# Side-chain swaps in an antibody Fv against UPF0225 protein J5U18_05080

The target was UPF0225 protein J5U18_05080 from Sphingobacteriaceae, or possibly one domain of it.

Target sequence (residues cited without a prefix): MKQSCPCGLAESYENCCLRIHSDLKVATTAEKLMRARYTAFVVQNIDFLVHTYHPSTRGEQEPEAIAQWAAENKWVGLEIIHATANTVEFKAHFLDASMQAHTHHERSTFKEFEGCWYFVDGLLVS

Starting Fv (heavy chain H: and light chain L:, each numbered sequentially): VH: QVQLVQSGAEVKKPGASVKVSCKGSGYTFIFRNIHWVRQAPGQRLEWIGEINPKTGKTKYNQKFKGRVTLTVDISASTAYMELSSLRSEDTAVYYCARLKITGIYKFLDIWGQGTLVTVSS VL: DVVMTQSPLSLPVTPGEPASISCRSSQSPLPRRGRIRINWYLQKPGQSPQLLIYGTSNRASGVPDRFSGSGSGTDFTLKISRVEAEDVGVYYCMQLRRGIATFGQGTKVEIK

Backbone model:
Amino acid sequence: MKQSCPCGLAESYENCCLRIHSDLKVATTAEKLMRARYTAFVVQNIDFLVHTYHPSTRGEQEPEAIAQWAAENKWVGLEIIHATANTVEFKAHFLDASMQAHTHHERSTFKEFEGCWYFVDGLLVS
Amino acid sequence: QVQLVQSGAEVKKPGASVKVSCKGSGYTFIFRNIHWVRQAPGQRLEWIGEINPKTGKTKYNQKFKGRVTLTVDISASTAYMELSSLRSEDTAVYYCARLKITGIYKFLDIWGQGTLVTVSS
Amino acid sequence: DVVMTQSPLSLPVTPGEPASISCRSSQSPLPRRGRIRINWYLQKPGQSPQLLIYGTSNRASGVPDRFSGSGSGTDFTLKISRVEAEDVGVYYCMQLRRGIATFGQGTKVEIK
Repeated sequence: MKQSCPCGLAESYENCCLRIHSDLKVATTAEKLMRARYTAFVVQNIDFLVHTYHPSTRGEQEPEAIAQWAAENKWVGLEIIHATANTVEFKAHFLDASMQAHTHHERSTFKEFEGCWYFVDGLLVS
Repeated sequence: QVQLVQSGAEVKKPGASVKVSCKGSGYTFIFRNIHWVRQAPGQRLEWIGEINPKTGKTKYNQKFKGRVTLTVDISASTAYMELSSLRSEDTAVYYCARLKITGIYKFLDIWGQGTLVTVSS
Repeated sequence: DVVMTQSPLSLPVTPGEPASISCRSSQSPLPRRGRIRINWYLQKPGQSPQLLIYGTSNRASGVPDRFSGSGSGTDFTLKISRVEAEDVGVYYCMQLRRGIATFGQGTKVEIK
């Protein structure tokens, strides 16, 4: 039995987020992109995380900092709270290096650019 | 509990070098960059540099170019800052601080107690 | 390089009254560059700096709710709704960008 995609959809990783990691046009909604970005943290696909920032915010990103956060945590689940056309509110559940549980609760904003969805920025909730 | 504990106060003459230590405990040392910041008497906080303990990669404030060296000893969970060719204006309290990253936010969450370095003739 | 500019540099306050400290980043305020975020620190007399606010508006653990941060673009504000005697010290804003930490000049808050 193949495990479902880390993003929480029933499909396997290979038939879900991997397709988006291979071709960004497959992410036809902000939510699909957000799910693929979460899975990129799980599999440590840092290039995908950097290149899926909107061009206006990409230059301010630090790939090494993104990699450190992805690598130091064990990602255990994704919960979508609410999604609109261009926003996604979610909880990402993880264990830190001391095996303590945490929840990252964020409202993220997305924009289309040249026919593809990109992450712009986010805000912590609560 | 997470702590950064620094070495004790130093008195140095102009032209000497000083090496300040910063021992981290209560967390996985290699996952958090260490920043160094100083404060001359009555002055603002001034950033010196940053070291990634996992890779040894450093960034330095250009003001200190060639005079500051940051290193780590991973086995001792300890970061070091060495400042050479000391001048009287290098008299300051030197702090280490730990970088914390929570996804989209980055900040210095834990600071050492500070190390007074006095440079006097 | 980023320069952080605080105002005022000295802020005498009466206990129980509000206080407000401004901070400006020299980073270009471009409409599509994403959000500039800053952190606030308090250095009490004789102590190390301690984190008050991270990511512009989030209180650090254990920080009383009389402290609040806000701002957008390049302009940021720290507010203390009612100053207490224990709030005296020097307040610094800081921007961490591309691994470089840049501090403002500091605002000395003291009881008048």

Every structure here was modelled, and every statement about binding is a prediction drawn from those models rather than a measurement.

Variant 1. The swap H:R32->Y was predicted to be strongly affinity-reducing. In the starting design, this CDR-H1 arginine formed a salt bridge with E72 on a target helix. With tyrosine there, the Fv could not be placed on the target with confidence. Tyrosine carries no positive charge to pair with a glutamate, so the lost bridge was a likely cause. The starting Fv remained the working design.

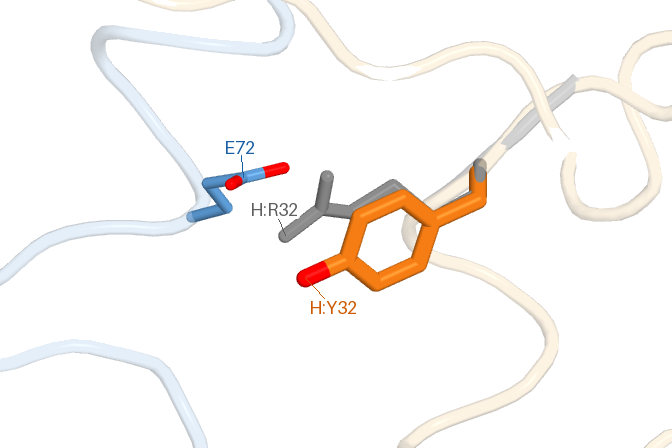
H:R32->Y near E72, with the variant laid onto the earlier design's pose; in the close-ups the old side chain is gray, the new one orange and target residues blue. The close-ups each come from a single predicted structure, whose polar contacts are dashed; the text goes by what most predictions agree on, which may be fewer bonds.

Variant 2. Against H:I104->G, the working design was predicted to be the better binder by far. The isoleucine, in CDR-H3, had rested against the target strand residues E106, G122 and L123, whereas the glycine variant gave no reliable complex. Removing the side chain probably cost that packing and may also have loosened the loop. The isoleucine stayed.

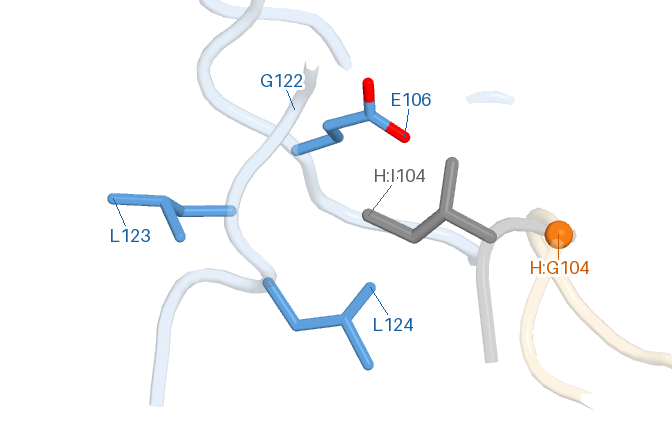
H:I104->G with target residues E106, G122, L123 and L124.

Variant 3. With H:I104->T and L:P31->H in place, the modelled Fv appeared to outbind the working design by a wide margin. Where isoleucine had offered only packing, threonine lay against F119 and hydrogen-bonded to D121 and the backbone of G122. Nearby, H:T102 gained a contact with L124. A small branched side chain with a hydroxyl plausibly suited this partly polar surface. In CDR-L1, neither the proline nor the histidine made steady contact with the target. The contacts therefore pointed to the threonine, but replacing a proline can reshape a loop, and the two effects were not separated. Both swaps entered the working design.

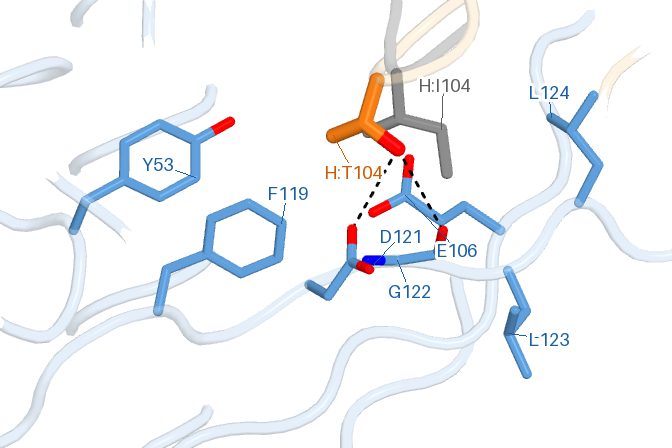
H:I104->T among target residues including E106, F119, D121, G122 and L123.

Variant 4. Next to the working design, the variant with H:I101->R and L:R97->L was predicted to bind far worse. H:I101 in CDR-H3 had sat against the helical residues A65 and W69, with its backbone hydrogen-bonded to W69, while L:R97 in CDR-L3 had lain along E60 and formed a salt bridge with it. No trustworthy arrangement emerged for the variant. One swap put a charge on a nonpolar patch and the other removed a charge from an ion pair, so either could have been responsible. Neither was kept.

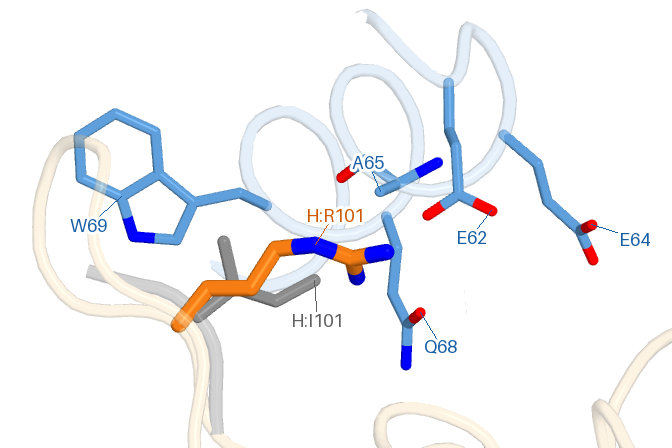
H:I101->R, with the variant laid onto the earlier design's pose, near E62, E64, A65, Q68 and W69.

Variant 5. The computed affinity of the L:G34->R variant came out about even with that of the working design. This CDR-L1 glycine had only grazed S56 and T57 in a target loop. Arginine made fuller contact with T57, but its neighbor L:R33 now lay close to the target's K111, another positive charge. The added packing and the repulsion may have cancelled, and the glycine was retained.

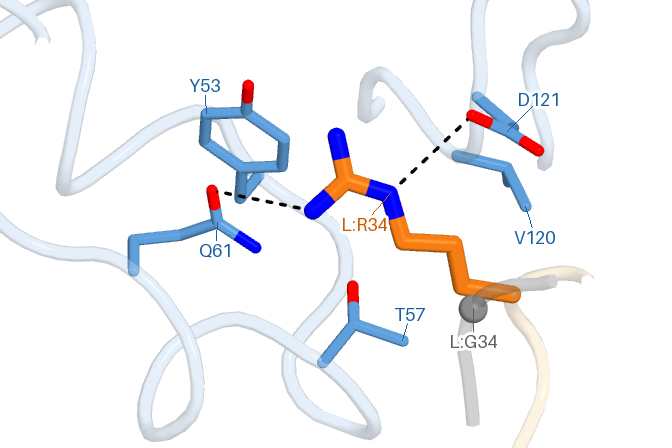
L:G34->R with target residues Y53, T57, Q61, V120 and D121.

Variant 6. With H:F31->L, binding was expected to decrease relative to the working design. The CDR-H1 phenylalanine had covered A71, E72 and A97, and its backbone had hydrogen-bonded to Q68. Leucine still met A71 and E72 but lost the other contacts. It seemed too small to span the gap from the helix to the loop carrying A97, and the swap was dropped.

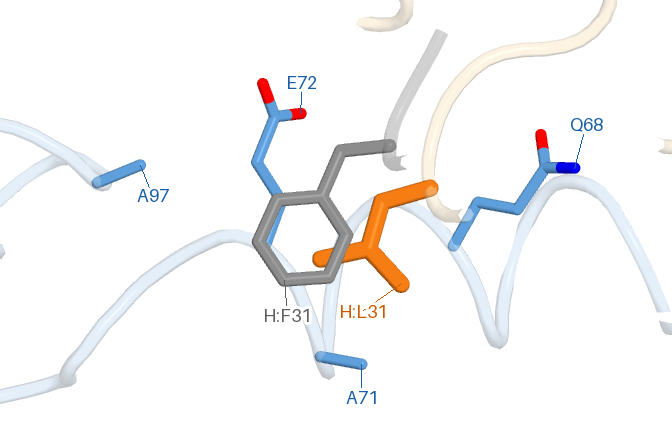
H:F31->L beside target residues Q68, A71, E72 and A97.

Variant 7. Together, H:F31->Y and H:R32->N were predicted to reduce affinity sharply. Like leucine, tyrosine held on to A71 and E72 while losing A97 and the backbone bond to Q68, so an aromatic ring did not guarantee those contacts. Asparagine, short and neutral, only brushed Q68 and E72, where arginine had made its salt bridge to E72. This agreed with variant 1 in suggesting a need for positive charge, although the loss could not be divided between the swaps. Both were set aside.

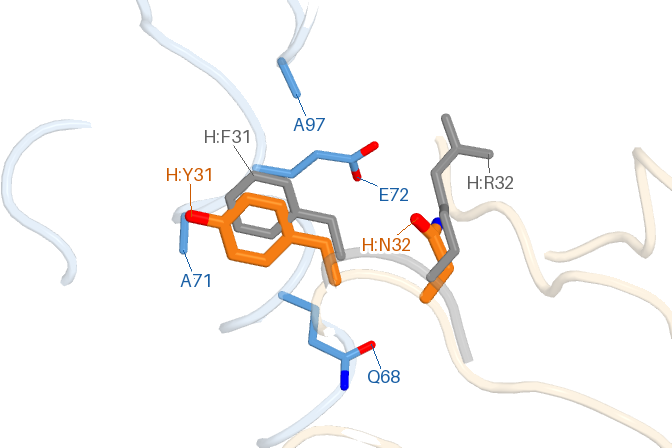
H:F31->Y and H:R32->N with target residues Q68, A71, E72 and A97.

Variant 8. The swap L:R35->K left the working design as much the better predicted binder. The CDR-L1 arginine had leaned on L123, and the lysine variant found no convincing position on the target. Since the charge was conserved, the reach or flat face of the guanidinium group may have mattered, though that contact hardly explained so large an effect. Arginine was kept.

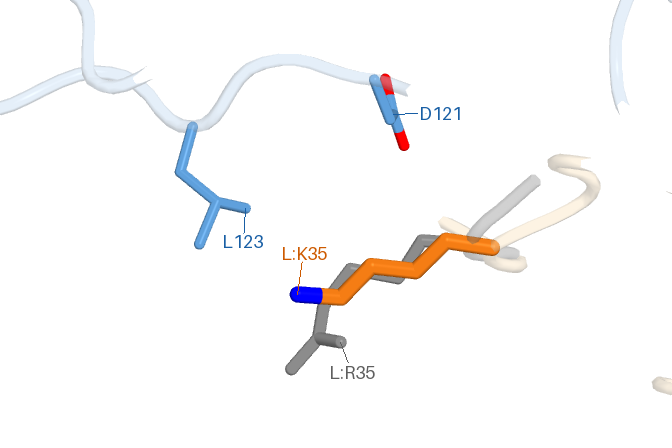
L:R35->K near D121 and L123, with the variant laid onto the earlier design's pose.

Variant 9. Carrying H:G103->S, the modelled Fv appeared to fall far short of the working design. This CDR-H3 glycine had made only glancing contact with the target's W69, H104 and E106, and with serine the binding geometry became uncertain. Light contact need not mean spare room: glycine fits tight spaces and adopts backbone angles that other residues resist. Either property could have mattered here, and the glycine stayed.

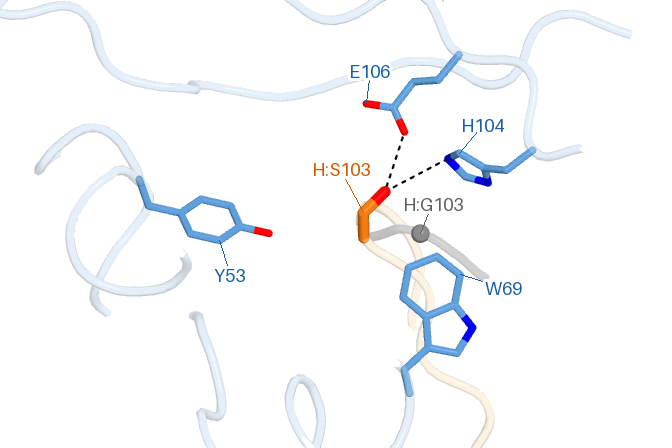
H:G103->S with target residues Y53, W69, H104 and E106.

Variant 10. With H:F31->L and H:T104->L combined, predicted affinity came out far behind that of the working design. H:L31 again lost A97 and the bond to Q68. H:L104 touched Y53, F119, D121 and G122 but lacked threonine's hydrogen bonds, and H:T102 came away from L124. The drop exceeded that for H:F31->L alone, which suggested that extra nonpolar bulk was a poor substitute for the threonine hydroxyl. Neither swap went forward.

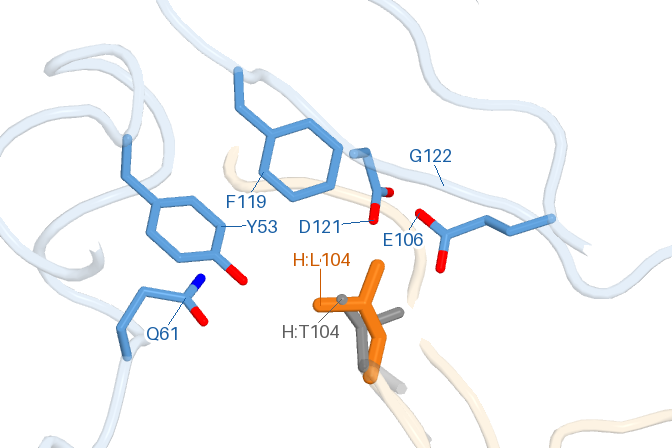
H:T104->L among target residues Y53, Q61, E106, F119, D121 and G122.

Variant 11. The prediction for H:T28->W was a large loss of affinity. The CDR-H1 threonine had sat at the rim of the interface, just reaching A97, and the tryptophan variant could not be modelled in a dependable complex. The bulky indole may have crowded the target or disturbed its own loop, but the contacts did not settle the cause. The working design was unchanged.

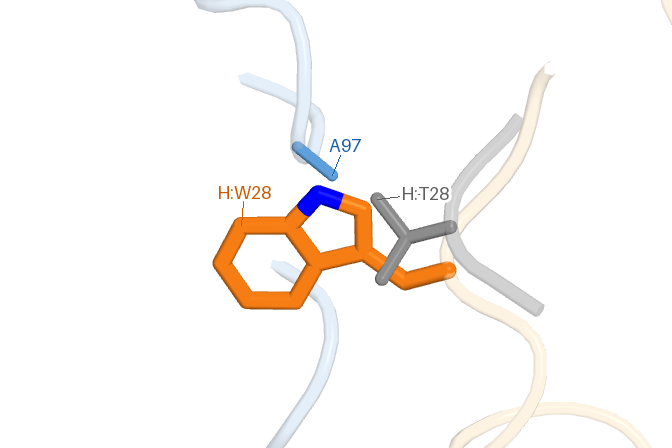
H:T28->W beside target residue A97.

Variant 12. Once L:R33->L was made, the working design was predicted to be outperformed. The CDR-L1 arginine had formed a salt bridge with E60, whereas leucine settled against V120 on a target strand. E60 also had partners in CDR-L3, so this bridge may have been cheap to trade for a nonpolar contact. A neutral side chain would also avoid the possible repulsion from K111 seen in variant 5. The leucine was carried forward.

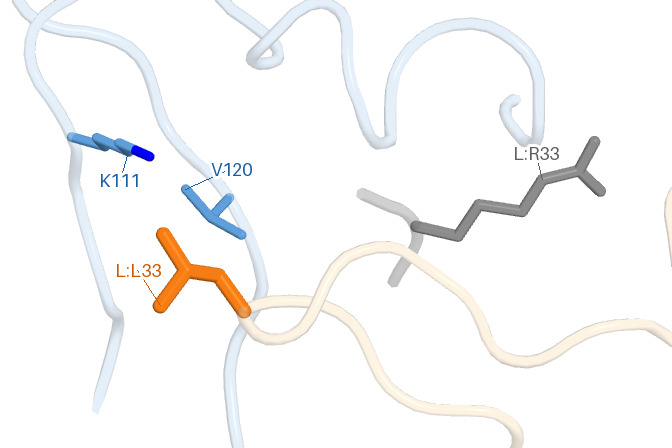
L:R33->L near K111 and V120, with the old binder laid onto the new pose.

Variant 13. With H:I101->N and L:G99->Y in place, the Fv was predicted to underperform the working design severely. The isoleucine had held A65 and W69, and the CDR-L3 glycine had hydrogen-bonded through its backbone to E62. The variant's placement was too uncertain to read new contacts. Asparagine may have been too polar for the helical patch, or tyrosine too large for a close backbone approach. As in variant 4, H:I101 was not changed alone, so its share remained unknown. Both swaps were discarded.

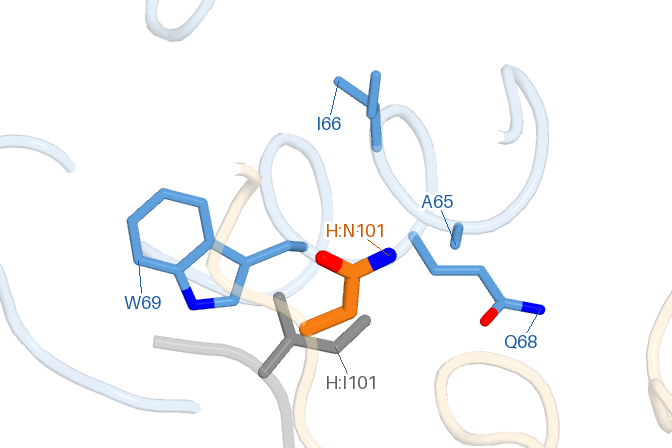
H:I101->N with target residues A65, I66, Q68 and W69.

Variant 14. Next to the working design, the H:Y105->M variant was computed to bind much worse. The CDR-H3 tyrosine had both pressed against L124 and hydrogen-bonded to its backbone. Methionine preserved only the packing, and the adjacent H:T104 also lost its bond to the G122 backbone. These neighbors seemed to grip the strand together, in a way that hydrophobic contact alone could not sustain. Tyrosine was retained.

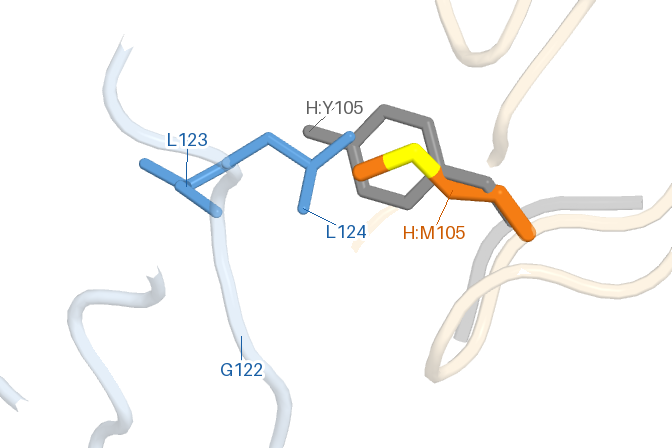
H:Y105->M alongside target residues G122, L123 and L124.

Variant 15. Set against the working design, the predicted affinity of the L:R98->K variant came out roughly level. Lysine reproduced what the CDR-L3 arginine had done, hydrogen-bonding to the G59 backbone and lying against E60 in a salt bridge. A long, positive side chain apparently sufficed here, in contrast to the same swap at L:R35. With no clear gain, arginine stayed.

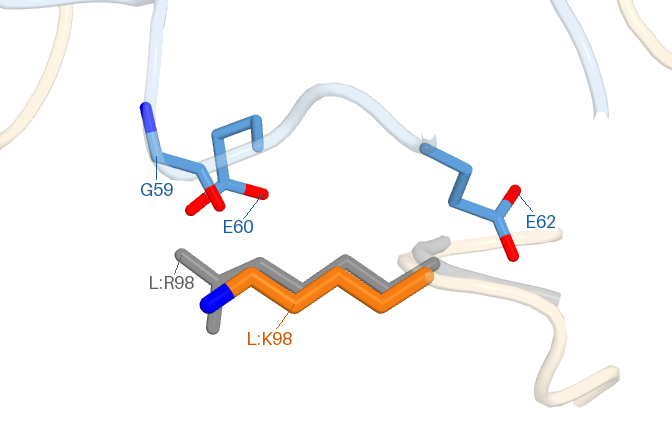
L:R98->K with target residues G59, E60 and E62.

Variant 16. With H:G103->S and H:K106->S, both in CDR-H3, binding was expected to fall steeply relative to the working design. The glycine had skimmed the target's W69, H104 and E106, and the lysine had formed a salt bridge with E62. The variant yielded no well-defined complex. Because H:G103->S alone had been very damaging in variant 9, this result said little about the lysine. Neither swap was adopted.

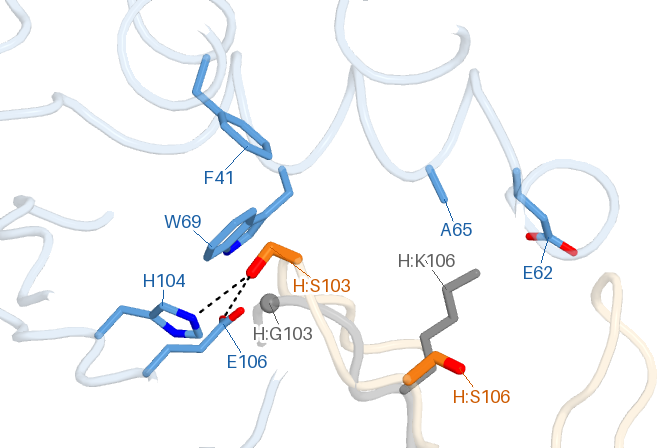
H:G103->S and H:K106->S with target residues including E62, A65, W69, H104 and E106.

Variant 17. The swap H:L99->R was predicted to be affinity-enhancing. The leucine, at the base of CDR-H3, had made no lasting contact with the target. Arginine reached across to form a salt bridge with E62 and a hydrogen bond to Q68. The bridge between H:K57 and E64 was lost, but the new contacts on this acidic stretch apparently outweighed it. The swap joined the working design.

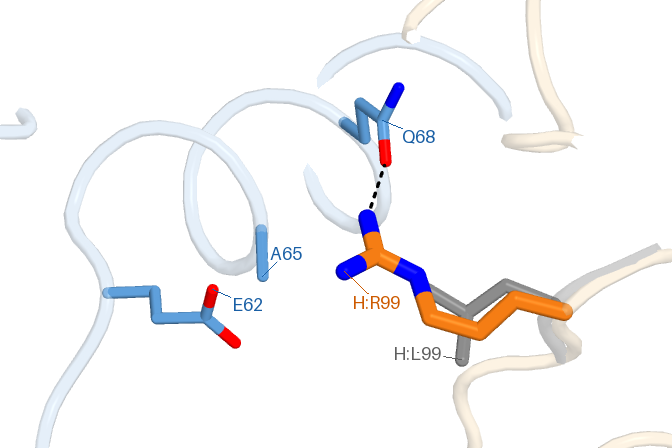
H:L99->R with target residues E62, A65 and Q68.

The best design overall carried H:L99->R, H:I104->T, L:P31->H and L:R33->L. It was predicted to bind far better than the starting Fv, and its interface was modelled with confidence.

Final sequence: VH: QVQLVQSGAEVKKPGASVKVSCKGSGYTFIFRNIHWVRQAPGQRLEWIGEINPKTGKTKYNQKFKGRVTLTVDISASTAYMELSSLRSEDTAVYYCARRKITGTYKFLDIWGQGTLVTVSS VL: DVVMTQSPLSLPVTPGEPASISCRSSQSPLHRLGRIRINWYLQKPGQSPQLLIYGTSNRASGVPDRFSGSGSGTDFTLKISRVEAEDVGVYYCMQLRRGIATFGQGTKVEIK

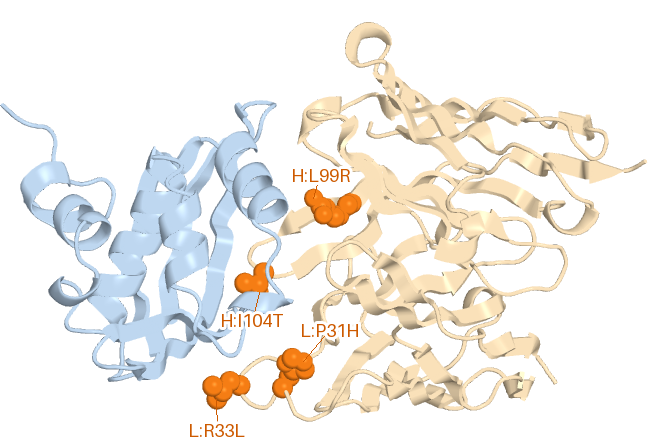
The whole final complex, with the target pale blue, the binder pale orange and the side chains that differ from the start as orange spheres.

The predictions favored a binder that met the target's acidic residues with long, positive side chains. In the final model, H:R32 paired with E72, L:R97 with E60 and L:R37 with D121, while H:K59, H:R99 and H:K106 gathered around E62. Of these, only H:R32 and H:R99 were supported by single swaps. Lysine could stand in for L:R98 but not for L:R35, which lay against L123. At L:33, leucine was preferred to arginine, although its partners shifted from V120 to H54 and S56 in the final model.

Elsewhere, the predictions favored close packing combined with hydrogen bonds: a small hydroxyl-bearing threonine at H:104 and a tyrosine at H:105 along the strand from F119 to L124, phenylalanine at H:31 across A71, E72 and A97, and, less certainly, isoleucine at H:101 on A65 and W69. They argued against adding a side chain at H:G103, putting a bulky ring at H:T28, removing the charge that faced E72, or trading the hydrogen bonds to the strand for purely hydrophobic contact.